Interviewer: How does an antibody grip a surface where exposed hydrophobic side chains lie among acids and bases? That is the problem posed by this winged helix-turn-helix transcriptional regulator from unclassified Theionarchaea.

The target sequence: MTEKEEEECIKILHSKPSWKMLKYLFQNGTARYKDFTLFASTYTLNKRLKEFLKYNLIQHRFVKADTRKEWYELTDKGREIFLLLRKTIAIMEEKEEDEITGKNVISEK

The starting antibody Fv: VH: EVQLVESGGGLVQPGGSLRLSCAASGFTIRDYYIHWVRQAPGKGLEWVGAIRPIVDETNYADSVKGRFTISADTSKNTAYLQMNSLRAEDTAVYYCARDGYQLSKTSIAYWGQGTLVTVSS VL: DIQMTQSPSSLSASVGDRVTITCRASQVVLLMLAWYQQKPGKAPKLLIYAAFLLQSGVPSRFSGSGSGTDFTLTISSLQPEDFATYYCQQDRSSPWTFGQGTKVEIK

Designer: It has to cover the greasy patches while accommodating the charges. Every structure and outcome here is computed, with no experimental confirmation. Numbering runs sequentially along each chain, and residues without a VH or VL label belong to the target.

Interviewer: We begin with VL L31R, in CDR-L1, where the leucine rests against Leu83, Leu84 and Lys87. Does this variant retain less predicted affinity than the starting template?

Designer: Yes, far less, so the template stays. No reliable pose emerges. I infer that a charged side chain is a poor cover for those two target leucines.

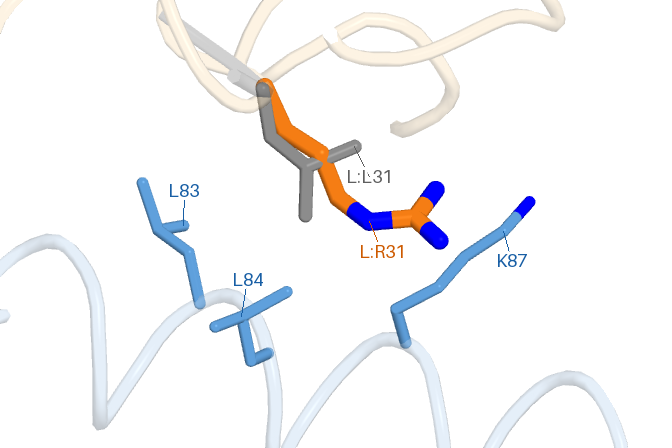
VL L31R overlaid on the earlier pose near Leu83, Leu84 and Lys87, with the old side chain gray, the new orange and target residues blue. Here and below, any dashes link polar atoms that lie close in one sampled model; the text goes by what most predictions agree on, which may be fewer bonds.

Interviewer: Suppose VH G100L+Q102P+S104N and VL S94Y are present. In CDR-H3, VH Gln102 grazes Gln27 and Asn28, and VH Ser104 grazes Phe26; the other two make no lasting contact. Would this be a poorer binder?

Designer: No, a better one in the prediction, and it becomes the template. The pose shifts. VH Pro102 lies against Asn28 and makes a backbone-to-backbone hydrogen bond with Gly29, while VH Asn104 meets Phe26 and hydrogen-bonds to its backbone. The other two still sit clear. Proline may stiffen the loop, but no mutation can be credited alone.

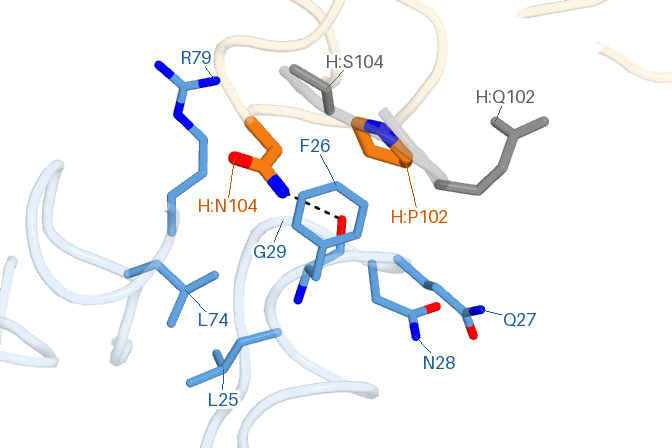
VH Q102P+S104N near Phe26, Gln27, Asn28 and Gly29, with the two binders overlaid.

Interviewer: Next comes VH L103I with VL Y49K+R92L. VH Leu103 contacts Gly29 and Thr30, framework VL Tyr49 brushes Arg86, and VL Arg92 in CDR-L3 forms a salt bridge with Glu80. Does this undermine what the template does well?

Designer: Yes, it severely undermines predicted binding and is dropped. The variant cannot be placed with confidence. Leucine cannot keep the salt bridge, a plausible cost, though the other mutations may contribute.

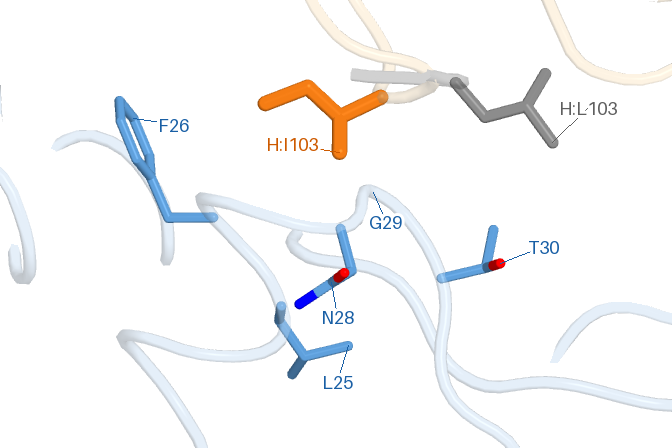
VH L103I near Phe26, Asn28, Gly29 and Thr30.

Interviewer: VL A50K replaces a CDR-L2 alanine that sits against Leu83. Does this variant retain less affinity?

Designer: Yes, far less is predicted, so the alanine stays. There is no dependable pose to inspect, but a long, charged lysine probably fits badly where a methyl group meets a hydrophobic surface.

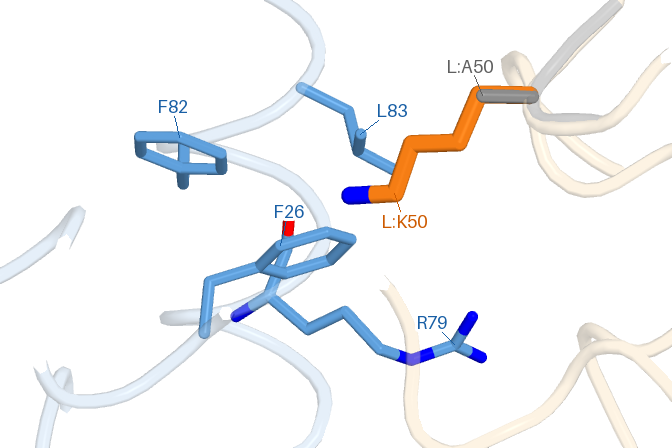
VL A50K overlaid on the earlier pose near Phe26, Arg79, Phe82 and Leu83.

Interviewer: Suppose VH L103N replaces the leucine lying on Gly29 and Thr30. Would binding be poorer?

Designer: No, it is predicted to be better, and this is the new template. The asparagine keeps both contacts. Elsewhere, VH Glu57 gains a salt bridge with Arg61, VH Arg30 no longer sits near the like-charged Lys69, and VH Pro102 loses its hydrogen bond. A polar side chain may suit this target loop, or the benefit may be indirect.

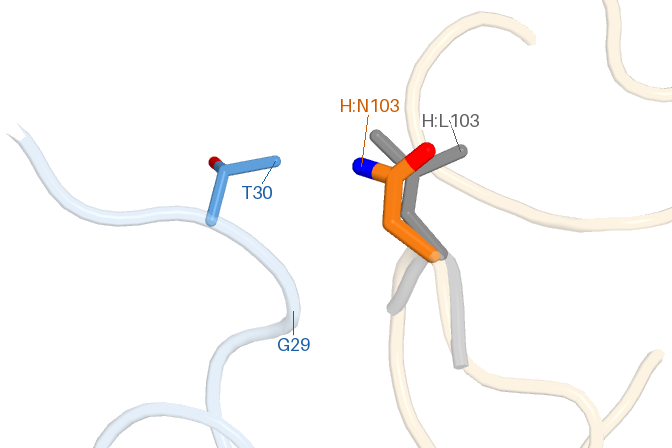
VH L103N beside Gly29 and Thr30.

Interviewer: VH D56G removes a CDR-H2 aspartate with no stable target contact. Does it undermine the template?

Designer: No, predicted binding keeps pace, though the mutation is not adopted. Glycine makes no stable contact either. The VH Glu57 bridge to Arg61 disappears, suggesting it contributes little.

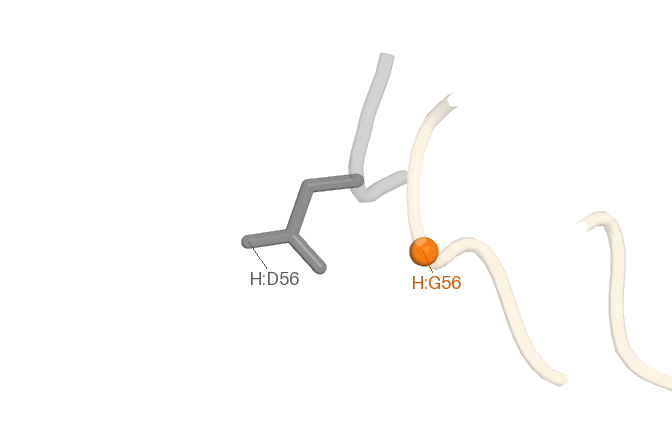
VH D56G, with no target residue close enough to draw.

Interviewer: Now take VH V55T with VL L30K+L31I+Y49F. VH Val55 touches Trp71, VL Leu30 touches Glu80, VL Leu31 covers Leu83, Leu84 and Lys87, and VL Tyr49 skims Arg86. Is less affinity retained?

Designer: Yes, less is predicted, and the template stands. In a shifted pose, VH Thr55 keeps Trp71, VL Lys30 forms a salt bridge with Glu80, and VL Phe49 skims Leu83. VL Ile31 contacts Glu80 and Leu84 but gives up Leu83 and Lys87. The added bridge apparently cannot offset packing lost here and at Arg79 and Arg86.

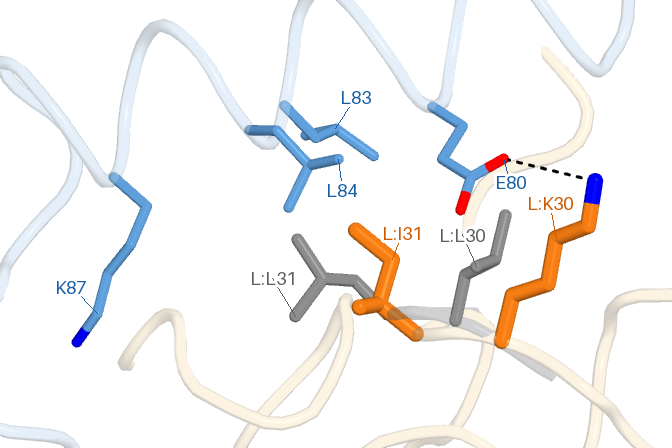
VL L30K+L31I near Glu80, Leu83, Leu84 and Lys87.

Interviewer: Suppose we have VH Y101V+N103D+T106Y with VL L31R. VH Tyr101 contacts Phe26 and Gln27, VH Asn103 contacts Gly29 and Thr30, VH Thr106 meets Phe26, and VL Leu31 covers its leucine patch. A poorer binder?

Designer: Yes, much poorer by prediction, so it is discarded. The binder shifts, putting VH Val101 on Gly29, VH Asp103 on Thr30, and VH Tyr106 on Arg79 with a hydrogen bond to Asp76. VL Arg31 pairs with Glu80 and touches Leu83. The loop's hold on Phe26 is lost, as is the VH Lys105 bridge to Asp76. Those losses probably matter, although VL L31R is damaging even alone.

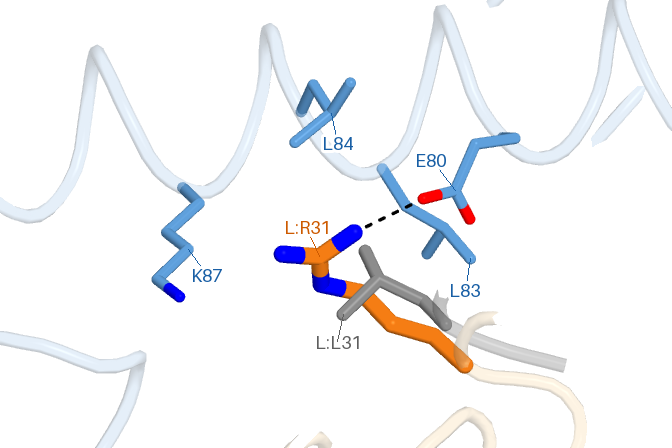
VL L31R near Glu80, Leu83, Leu84 and Lys87.

Interviewer: What about VL F52L+L53I+R92E? In CDR-L2, VL Phe52 spans Arg86, Lys87 and Ala90, and VL Leu53 touches Arg86. VL Arg92 pairs with Glu80. Does this undermine the template?

Designer: Yes, modelled binding falls sharply, and nothing is kept. VL Ile53 holds Arg86, but VL Leu52 reaches only Lys87, and VL Glu92 puts a negative charge beside Glu80. Repulsion and reduced coverage of the helix are both likely costs.

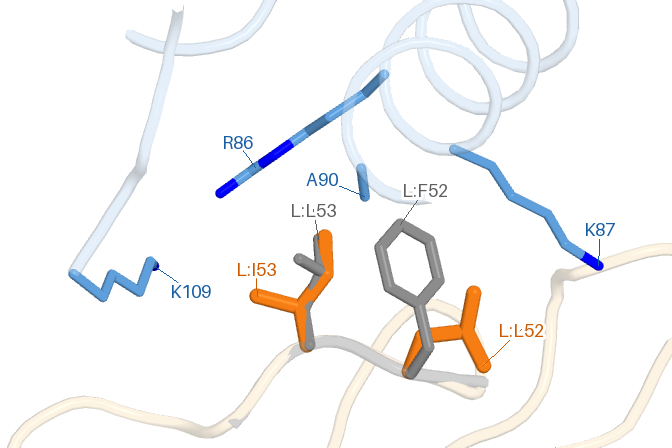
VL F52L+L53I near Arg86, Lys87 and Ala90.

Interviewer: This round brings VH V55K+E57Q+Y101R with VL M32S. VH Val55 rests on Trp71, VH Glu57 pairs with Arg61, VH Tyr101 meets Phe26 and Gln27, and VL Met32 touches Glu80. Does the variant hold less affinity?

Designer: Yes, far less as computed, so the template is unchanged. Without a trustworthy pose, contacts cannot explain it. Replacing several packing residues with charged or small polar ones is a plausible cause.

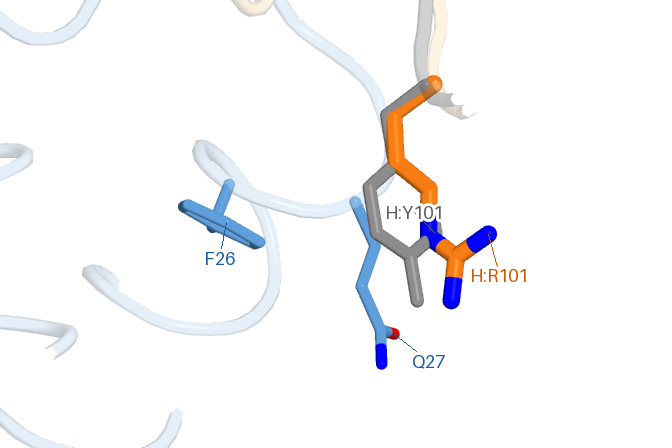
VH Y101R overlaid on the earlier pose beside Phe26 and Gln27.

Interviewer: Suppose VH P102D+T106S and VL L31I+F52W are present. VH Pro102 now contacts Gln27 and Asn28, VH Thr106 contacts Phe26, and VL Leu31 and VL Phe52 cover the helix from Leu83 to Ala90. Would it bind more poorly?

Designer: Yes, far more poorly in the prediction, and it is set aside. VH Asp102 only grazes Gln27 through Gly29, VH Ser106 leaves Phe26 and brushes Arg79, and VL Ile31 loses Lys87. VL Trp52 preserves the phenylalanine's contacts. I suspect a loosened CDR-H3, perhaps compounded by the isoleucine.

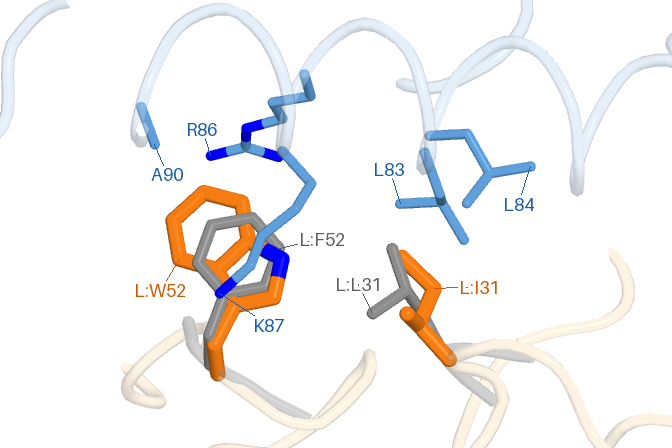
VL L31I+F52W near Leu83, Leu84, Arg86, Lys87 and Ala90.

Interviewer: VH R30S changes a CDR-H1 arginine that has no persistent contact. Does that undermine anything?

Designer: No, expected binding keeps pace, and the template stays. Serine also sits clear of the target. VH Pro102 regains its hydrogen bond to Gly29 without evident benefit.

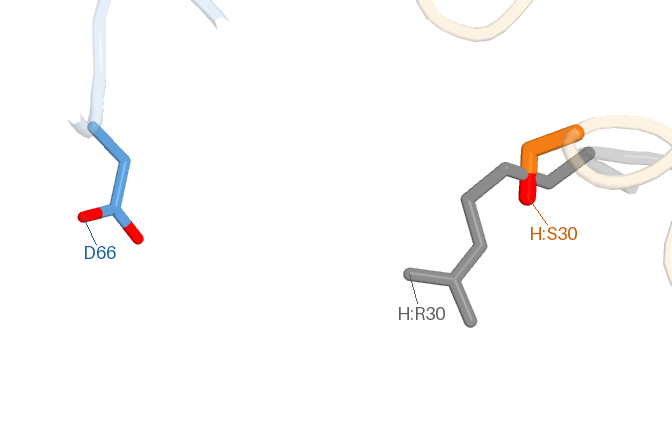
VH R30S with Asp66.

Interviewer: In VH T58I+T106L+S107A, only VH Thr106 starts with a steady partner, Phe26. Does this variant retain less affinity?

Designer: No, about the same is predicted, and it is not carried forward. The pose shifts and the VH Glu57 bridge goes, but VH Leu106 still meets Phe26, while the other two remain uninvolved. Covering that ring may matter more than having threonine's hydroxyl.

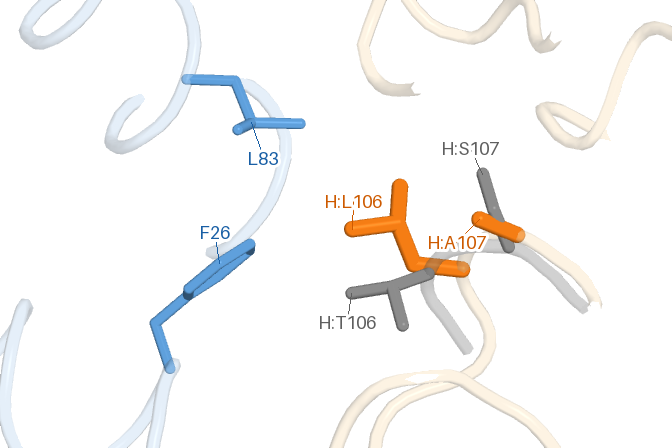
VH T106L+S107A near Phe26 and Leu83.

Interviewer: Suppose VH V55Y+T106I joins VL F52W. VH Val55 touches Trp71, VH Thr106 touches Phe26, and VL Phe52 spans Arg86, Lys87 and Ala90. Would the binder be poorer?

Designer: No, it is modelled as about equally good, so the template remains. VH Tyr55 moves to Arg61, VH Ile106 contacts Phe26 and Leu83, and VL Trp52 keeps the same partners. Either large aromatic seems able to lie along the aliphatic stems of that arginine and lysine.

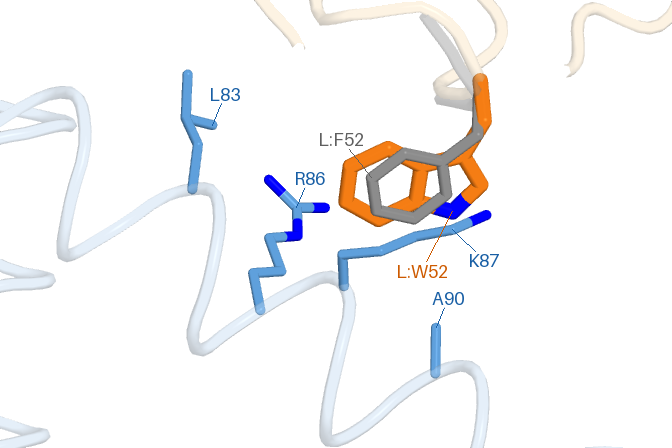
VL F52W near Leu83, Arg86, Lys87 and Ala90.

Interviewer: Consider VH R30Y+T58I with VL L30I. Neither VH residue has a steady contact, and VL Leu30 lies against Glu80. Does this undermine what the template does well?

Designer: No, it builds on it in the prediction and becomes the template. VL Ile30 reaches Leu84 as well as Glu80, VH Tyr30 brushes Val63, and VH Ile58 stays clear. The VH Glu57 bridge goes, as does VH Asn104's packing against Phe26. Extra hydrophobic coverage may explain the gain, but the mutations are not separated.

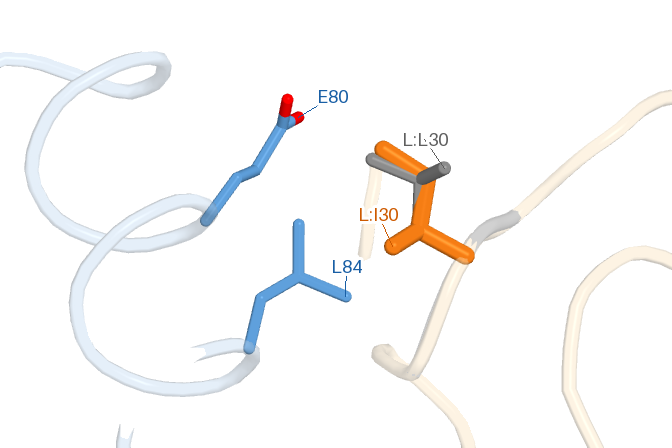
VL L30I beside Glu80 and Leu84, with the two binders overlaid.

Interviewer: Take VH Y101G+N104S with VL I30L+M32L. VH Tyr101 covers Phe26 and Gln27, and VH Asn104 hydrogen-bonds to Phe26's backbone. VL Ile30 meets Glu80 and Leu84, and VL Met32 meets Arg79, Glu80 and Leu83. Is less affinity retained?

Designer: Yes, far less is predicted, and the template holds. The pose shifts, VH Gly101 loses contact, and VH Ser104 makes a backbone hydrogen bond with Arg79 instead. Both new VL leucines touch only Glu80, and VH Thr106 leaves Phe26. Both chains seem to surrender hydrophobic coverage.

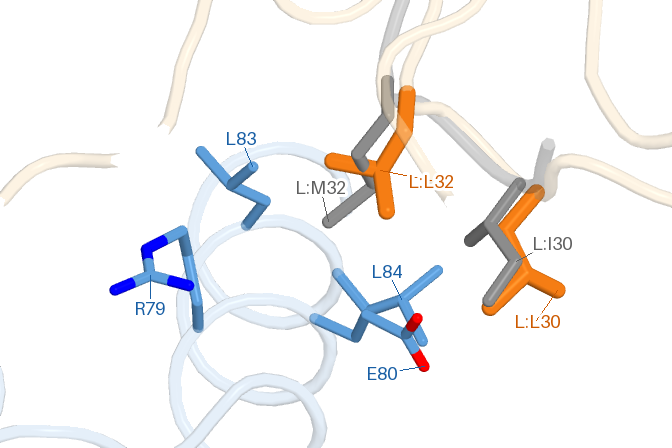
VL I30L+M32L near Arg79, Glu80, Leu83 and Leu84.

Interviewer: Which design comes out best overall?

Designer: The one carrying VH R30Y+T58I+G100L+Q102P+L103N+S104N and VL L30I+S94Y. It is predicted to bind far better than the start, with moderate confidence in its interface.

Its sequence: VH: EVQLVESGGGLVQPGGSLRLSCAASGFTIYDYYIHWVRQAPGKGLEWVGAIRPIVDEINYADSVKGRFTISADTSKNTAYLQMNSLRAEDTAVYYCARDLYPNNKTSIAYWGQGTLVTVSS VL: DIQMTQSPSSLSASVGDRVTITCRASQVVILMLAWYQQKPGKAPKLLIYAAFLLQSGVPSRFSGSGSGTDFTLTISSLQPEDFATYYCQQDRSYPWTFGQGTKVEIK

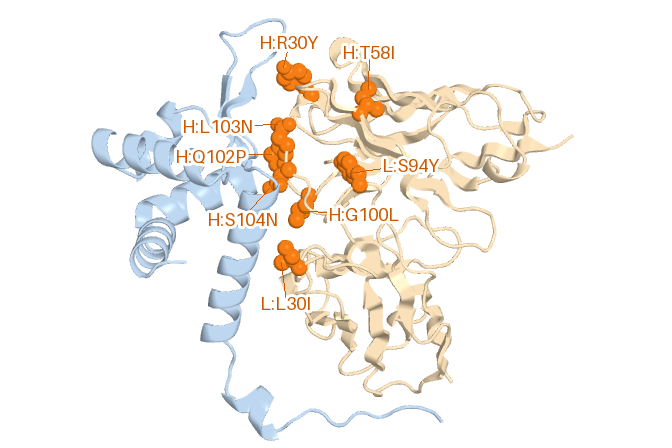
The whole final complex, with the target pale blue, the binder pale orange and side chains that differ from the start as orange spheres.

Interviewer: So what does this target want from a binder?

Designer: The predictions favor nonpolar cover for Leu83 and Leu84, supplied by VL Ile30, Leu31, Met32 and the small VL Ala50, with a large aromatic at VL position 52 further along the helix. They favor complementary charges nearby: VL Arg92 for Glu80 and VH Lys105 for Asp76.

In CDR-H3, they favor enclosing Phe26 with VH Tyr101, a hydrogen bond from VH Asn104, and threonine or an aliphatic residue at VH position 106. VH Pro102 and VH Asn103 follow Asn28 through Thr30. VH Ile54 and VH Val55 cover Trp71, though the latter position seems adaptable.

The clearest things to avoid are long, positive side chains at VL positions 31 and 50, each damaging alone. Removing VH Tyr101 or VL Arg92 also looks costly, though only combined mutations say so. In these predictions, a new salt bridge does not rescue a design that gives up its hydrophobic packing.